Side-chain replacements in a minibinder against a Clostridium thermarum UPF0158 family protein

Target, the UPF0158 family protein or a domain of it: MNKLRVDLDLLLESFTLEKEGVCKEYLDTLTGEVINIPMEVAEAVENYADEEELEEWQRILMEDAQAIYDDKDGRYLSIPTIQDEFSNKLITDFVNNFINEEQLKEKFLKILQGKNSVSAFRSKLYNYPNLSDLWHDFEERRLKDNIVQWLKAFDIEVI

Starting minibinder, 64 residues: SIMARLLKKQVKYIARKMGDTPKSREIQSRLEEMEASDDDSEEAEEAIEEIQEEFAELYKERRQ

The two are predicted to dock like this:
């Protein structure tokens, strides 16, 4: 198992960032760095486009973007965005473990049957500040555990 | 603000590669304040765009 010094708070931000259409993020498994590639730069590499319309700071990123595109050894891991399925399981676990009043528990669990369940859950929690604080701590711990397991699947131990 | 968070990550990365300057650190500090603020106003969006232009100009001087 390869040991890697990684900033878990930085990875948590990356896992929760809505990246689609905006950027791509990668973990460099040799350095522990998180690399953010703007979509314009990623597209330039993928489509063999001219660099002339890119800003200088974007062109600096082309070397990283090209190395990532050419990677065949698994050095650069694509950082995913957490999915609704994961979030819904967290909500279910939280409600079952932290809410004892049966009527309130049933109201929260019913949210999972609707559309936009994660957003609706957070909106409902706004009316219960103590639960909201507990949820924040619970979510953070579970996300960090998930990230550690994600890295372990690639034979990486966080130090 | 999500956009401030993204720009801050990009600024920090480029500064590490190209050399950290007083201007780069000033930009990072402004972005940290904007990230901590939950301000989604049109003024906040314009401020982010201005910082992006300042950041781009910072590196034009290094093309020589």

The site on the target combines hydrophobic residues, including L17, V22, I35, P38, W57, I60 and L61, with many acidic ones, including E13, E25, E33, E56 and D64. The starting binder makes most of its contacts through helix 1, while helix 3 reaches target E56, W57 and I60. All structures and binding effects described here are computed, and none is measured. Each candidate carries replacements in the binder and is compared with the parent sequence, the best design up to that point.

Following Y13T, predicted binding is enhanced. In helix 1, the tyrosine lies against target I35, L61 and D64 and hydrogen bonds to D64. Threonine gives up D64, keeps the two hydrophobic contacts and hydrogen bonds to the backbone of target N36. A short side chain with a hydroxyl may suit this strand better than a long aromatic one. Y13T enters the parent sequence.

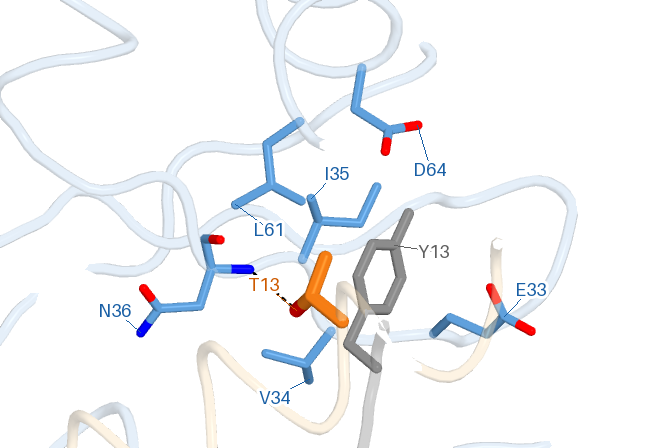
Y13T near target I35, N36, L61 and D64, with the old side chain gray, the new one orange and target residues blue. In every panel, a dashed line is a polar contact in that particular model; the text follows the consensus of the predictions, so the two can differ.

If K12H is made, binding is likely to be poorer. The helix 1 lysine only grazes target L10, and histidine finds no lasting contact. Losing a positive charge near an acidic surface may matter, but the contacts explain little.

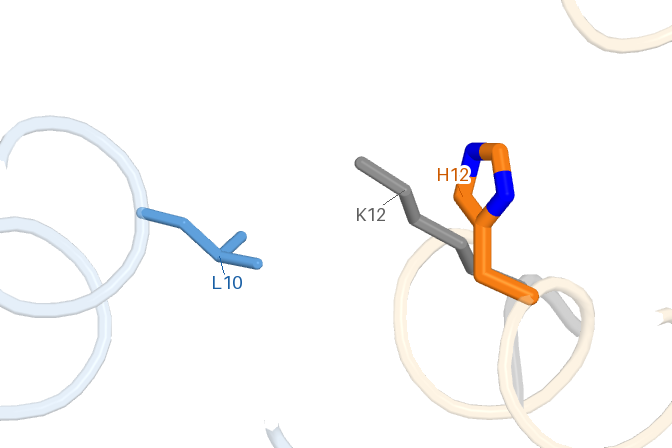
K12H beside target L10.

From what the model says, M3V+Y59I likely diminishes binding. In helix 1, valine loses the contact that methionine makes with target V22. In helix 3, isoleucine keeps the tyrosine's contact with target I60 and adds W57, while binder Q52 leaves that tryptophan. Either shortened side chain could be responsible, and neither is kept.

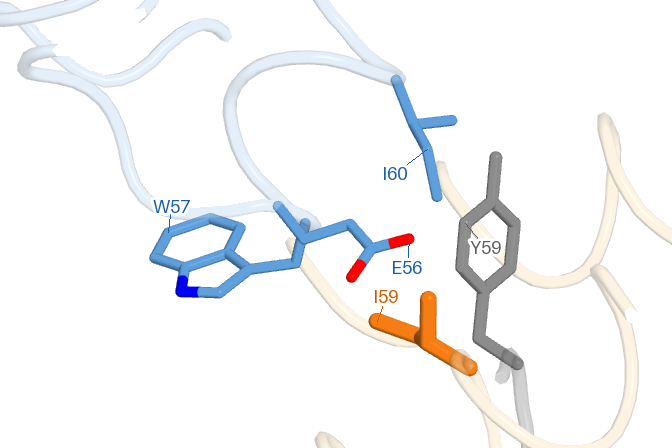
Y59I near target E56, W57 and I60, with the old binder laid onto the new pose.

Q10I+Q52S is predicted to weaken binding greatly. In the parent sequence, Q10 in helix 1 rests against target N36 and P38, and Q52 in helix 3 against target W57. The candidate cannot be placed reliably on the target, so there are no new contacts to interpret and no way to separate the two replacements.

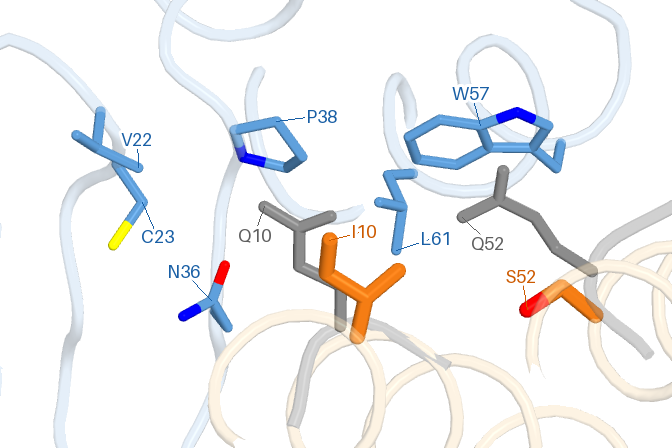
Q10I+Q52S with target N36, P38, W57 and L61.

Following K9Q+Q52K, computed binding is enhanced. Binder K9 forms salt bridges with target E13 and E25 and a hydrogen bond with S14. Glutamine instead hydrogen bonds to target E25 and lies along E13 and L17, while binder R5 takes up a salt bridge with target E13 and a hydrogen bond with T16. At position 52, lysine touches target W57 as glutamine does. Its long chain and positive charge may suit the indole ring and the acidic surroundings, although the gain cannot be assigned to either replacement. Both are carried forward.

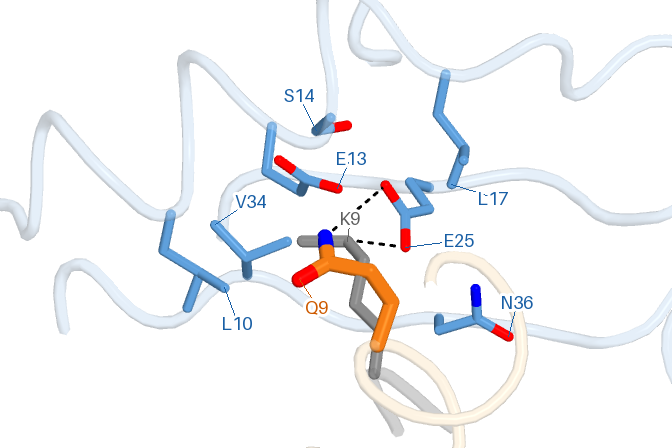
K9Q among target E13, S14, L17 and E25.

If R5S+R63K is made, binding is likely to be much poorer. Serine in helix 1 loses all of the arginine's interactions with target E13, T16 and L17. At the end of helix 3, lysine keeps the positive charge but not the salt bridge to target E56. The binder thus loses attachments on two helices, which plausibly accounts for the size of the drop.

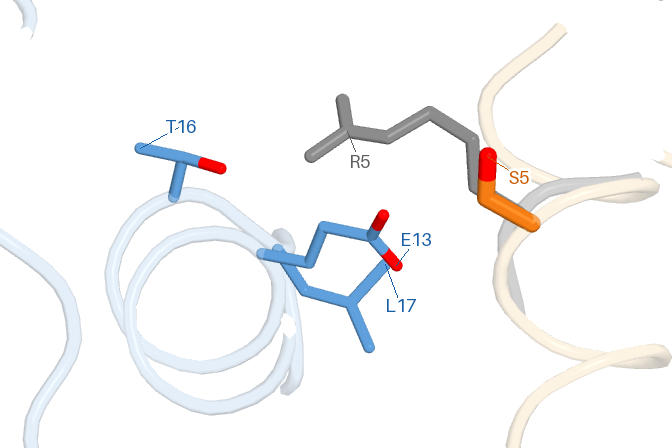
R5S beside target E13, T16 and L17.

According to the model, E53I+R63E likely diminishes binding by a wide margin. Isoleucine removes a helix 3 negative charge that sits close to target E55, which in principle relieves repulsion. Glutamate at 63, however, cannot reproduce the arginine's salt bridge to target E56, and neither new residue holds a contact. The charge reversal may outweigh any relief at 53.

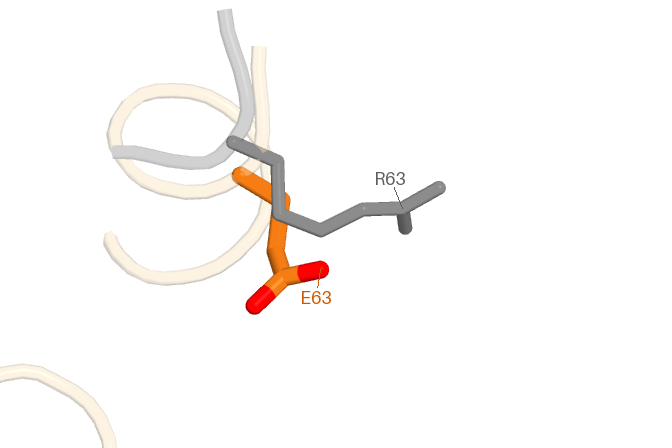
R63E, with the old binder laid onto the new pose and no target residue near enough to draw.

K52F+R63N is expected to weaken binding sharply. Phenylalanine takes over the lysine's contact with target W57, while asparagine loses the salt bridge to target E56. Binder M18 also leaves target I60, and binder Y59 leaves target E56. Removing two positive charges from helix 3 may loosen its fit against this acidic stretch.

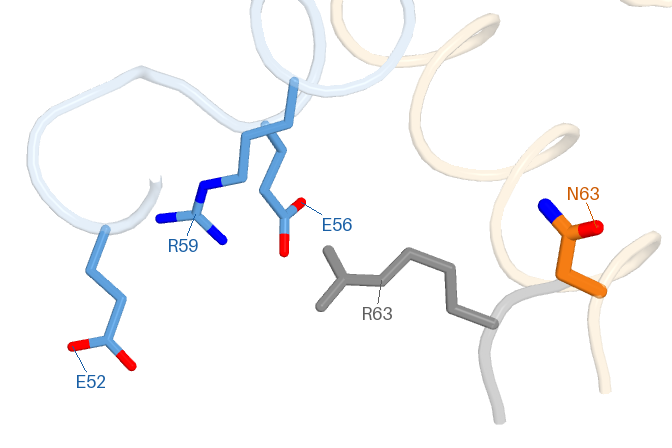
R63N with target E52, E56 and R59.

Following R16Y+K17N, predicted binding is greatly reduced. In helix 1 of the parent sequence, R16 forms a salt bridge with target E33 and a hydrogen bond with the V34 backbone, while K17 pairs with target E63 and D64 and leans on I60. In the candidate the binder shifts, with tyrosine reaching target R5, V6 and D7 and asparagine touching E33. The two basic side chains probably help hold the helix in register.

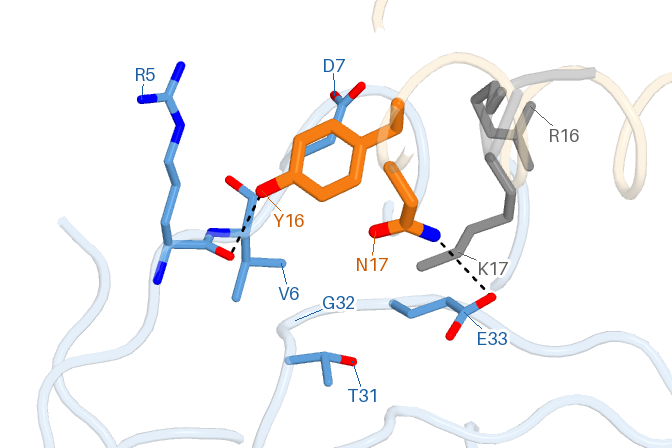
R16Y+K17N near target R5, V6, D7 and E33, with the old binder laid onto the new pose.

If F55M is made, binding is likely to be far poorer. The helix 3 phenylalanine only brushes target I60, and methionine makes a contact with W57. The losses appear in helix 1, where binder R5 gives up its salt bridge to target E13 and binder L6 moves from target L17 to C23. The ring may support the packing of the binder's own helices, though the interface contacts cannot establish this.

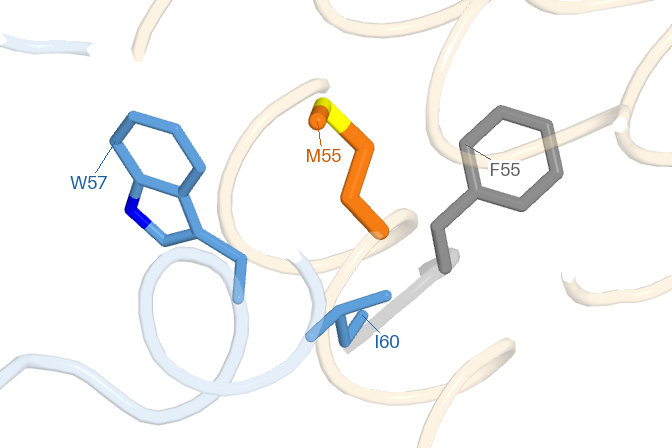
F55M beside target W57 and I60.

From what the model says, I14L+K52F likely diminishes binding severely. Leucine in helix 1 meets the same target residues as isoleucine, I60 and L61, and phenylalanine stays on target W57. Nearby, binder T13 loses target L61 and binder A56 loses target W57. Both candidates containing K52F so far fare badly, which casts suspicion on the phenylalanine without isolating it.

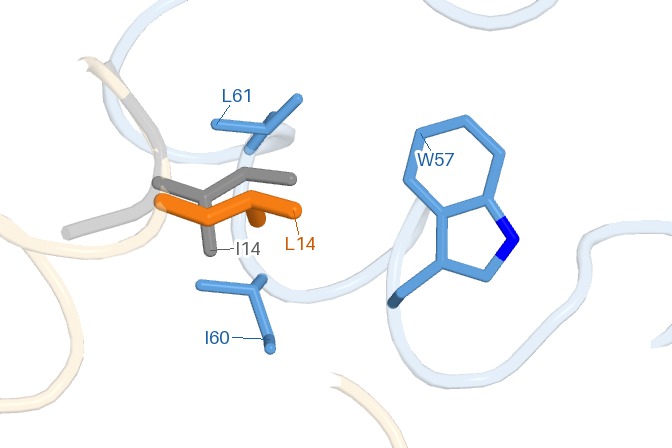
I14L against target W57, I60 and L61.

Q9N+Y59L is predicted to weaken binding greatly. Binder Q9 hydrogen bonds to target E25, and binder Y59 spreads over target E56, R59 and I60. Both replacements shorten the side chain and may put these partners out of reach, but the modelled complex is too uncertain to confirm it.

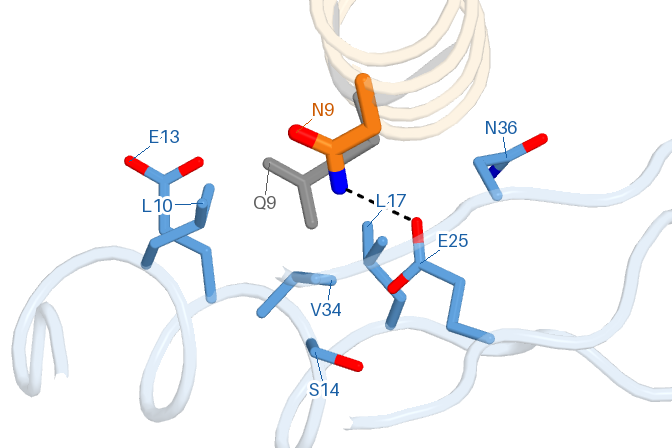
Q9N with target E13, L17 and E25.

Following Q10L+I14L, computed binding is strongly enhanced. Glutamine at 10 touches target W57, whereas leucine contacts both W57 and P38. Leucine at 14 retains target I60 and L61, and binder F55 now settles against I60 as well. A nonpolar side chain between the proline and tryptophan rings is an attractive explanation, especially as I14L also appears in a much poorer candidate. Still, Q10L is not tested alone, and the two leucines, a helical turn apart, may act together. Both enter the parent sequence.

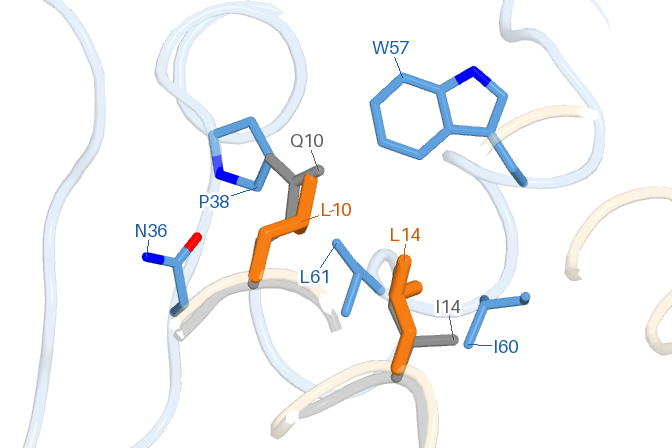
Q10L+I14L against target P38, W57, I60 and L61.

If L6A is made, binding is likely to be much poorer. This helix 1 leucine covers target L17 and V22, which alanine hardly reaches. Binder F55 also loses target I60, and binder Y59 loses a hydrogen bond to target E51. A regained salt bridge between binder R63 and target E56 does not compensate. As a single replacement, this suggests that position 6 needs hydrophobic bulk.

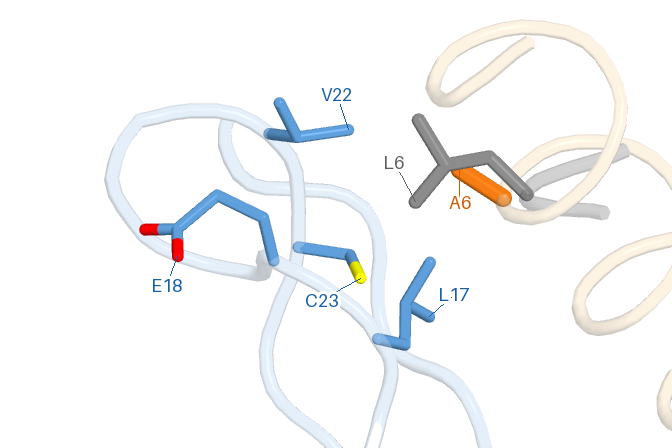
L6A beside target L17 and V22.

By the model's account, L6I+A56S likely has little effect on binding. Isoleucine covers target L17 and V22 as leucine does, consistent with their similar size. In helix 3, serine turns the alanine's marginal contact into a hydrogen bond with the backbone of target W57. The pair brings no clear net benefit, and the parent sequence stays.

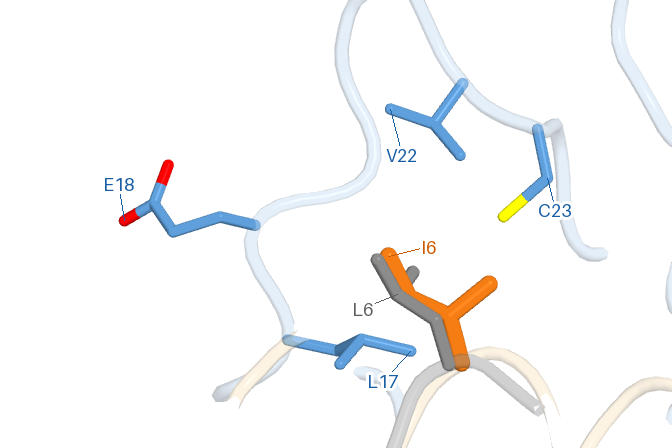
L6I beside target L17 and V22.

L10Y is expected to weaken binding sharply. Tyrosine keeps the contact with target W57 but loses P38. Further along helix 1, binder R5 loses its hydrogen bonds to target T16, and binder L6 comes off target L17. The larger, rigid ring probably fits the leucine's space poorly and disturbs the seating of the helix.

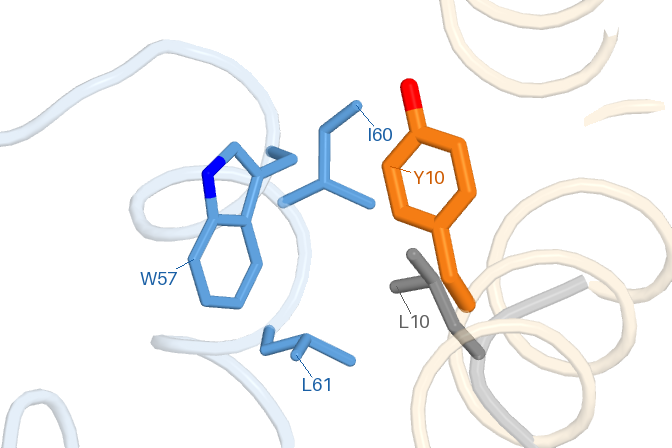
L10Y near target W57, I60 and L61, with the old binder laid onto the new pose.

Following I2N, predicted binding is essentially unaltered. At the start of helix 1, isoleucine only skims target L17, while asparagine hydrogen bonds to the backbone of target E18. A bond at the rim of the interface may gain little over bonding to water. I2N is not carried forward.

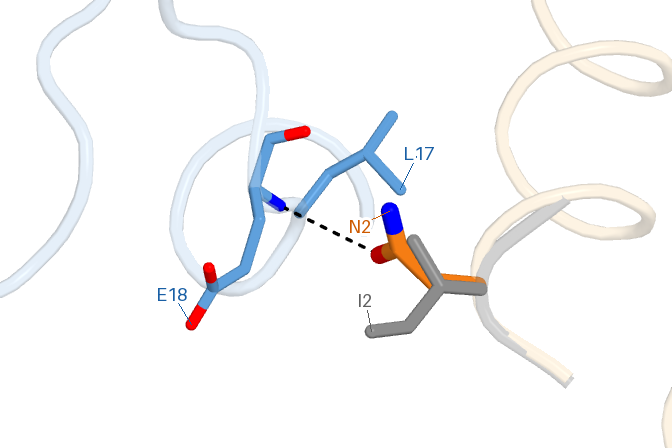
I2N beside target L17 and E18.

If L10K+R16N is made, binding is likely to be far poorer. Lysine puts a charge where leucine meets target P38 and W57, and asparagine lacks the charge and reach that arginine brings to target E33 and V34. Either could be costly, but the calculation gives no dependable arrangement in which to check.

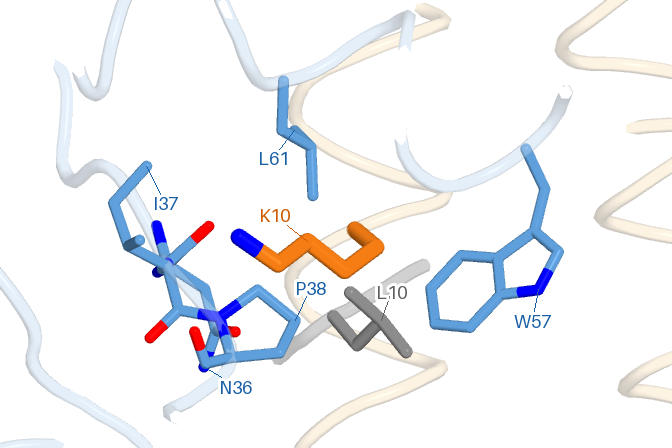
L10K near target P38, W57 and L61, with the candidate laid onto the parent sequence's pose.

From what the model says, L6F+K60Q likely leaves binding about the same. Phenylalanine contacts target V22 and C23 in place of the leucine's L17 and V22, so it still supplies hydrophobic cover. In helix 3, glutamine stays against target E56, as lysine does, and adds a hydrogen bond to it. Both appear tolerated, though opposing effects could cancel. Neither is kept.

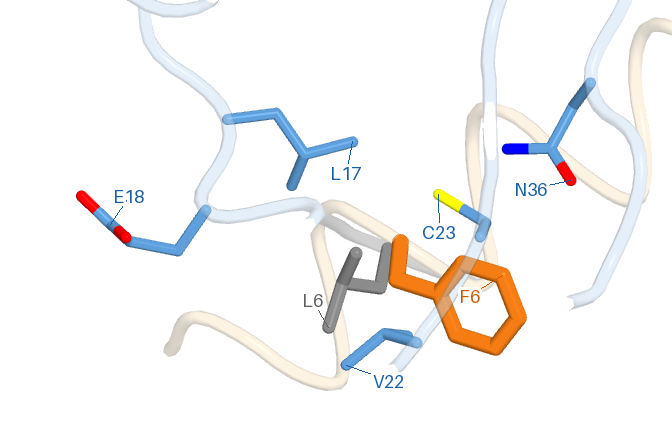
L6F among target L17, V22 and C23.

The best design overall carries K9Q+Q10L+Y13T+I14L+Q52K. It is predicted to bind far better than the starting minibinder, and its interface is modelled with confidence.

Final sequence: SIMARLLKQLVKTLARKMGDTPKSREIQSRLEEMEASDDDSEEAEEAIEEIKEEFAELYKERRQ

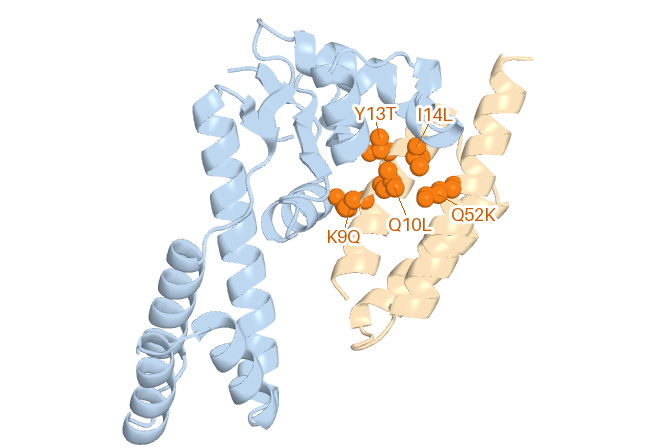
The final complex, with the target pale blue, the binder pale orange and the side chains that differ from the start as orange spheres.

The predictions favor a binder whose helix 1 presents medium-sized hydrophobic side chains: leucine at 10 against target P38 and W57, leucine at 14 against target I60 and L61, and leucine at 6 over target L17 and V22. Isoleucine or phenylalanine also appears acceptable at 6, each judged alongside another replacement. Among these sit neutral polar residues, with threonine at 13 bonding to the backbone of target N36 and glutamine at 9 to target E25. Long basic side chains meet the surrounding acids, binder R5 pairing with target E13, binder R16 with target E33, and binder K17 with target E63 and D64.

On helix 3, the predictions favor lysine at 52 against target W57 and aromatic residues at 55 and 59 around target I60. Binder R63 is prudent to keep, since every candidate replacing it is predicted to bind much more weakly, although each carries a second replacement and R63 has no steady contact in the final complex. The clearest things to avoid are alanine at 6, tyrosine at 10, methionine at 55 and, less severely, histidine at 12. The paired replacements also argue against stripping away the basic residues at 5, 16 and 17, and suggest that an extra hydrogen bond at the rim need not improve predicted binding.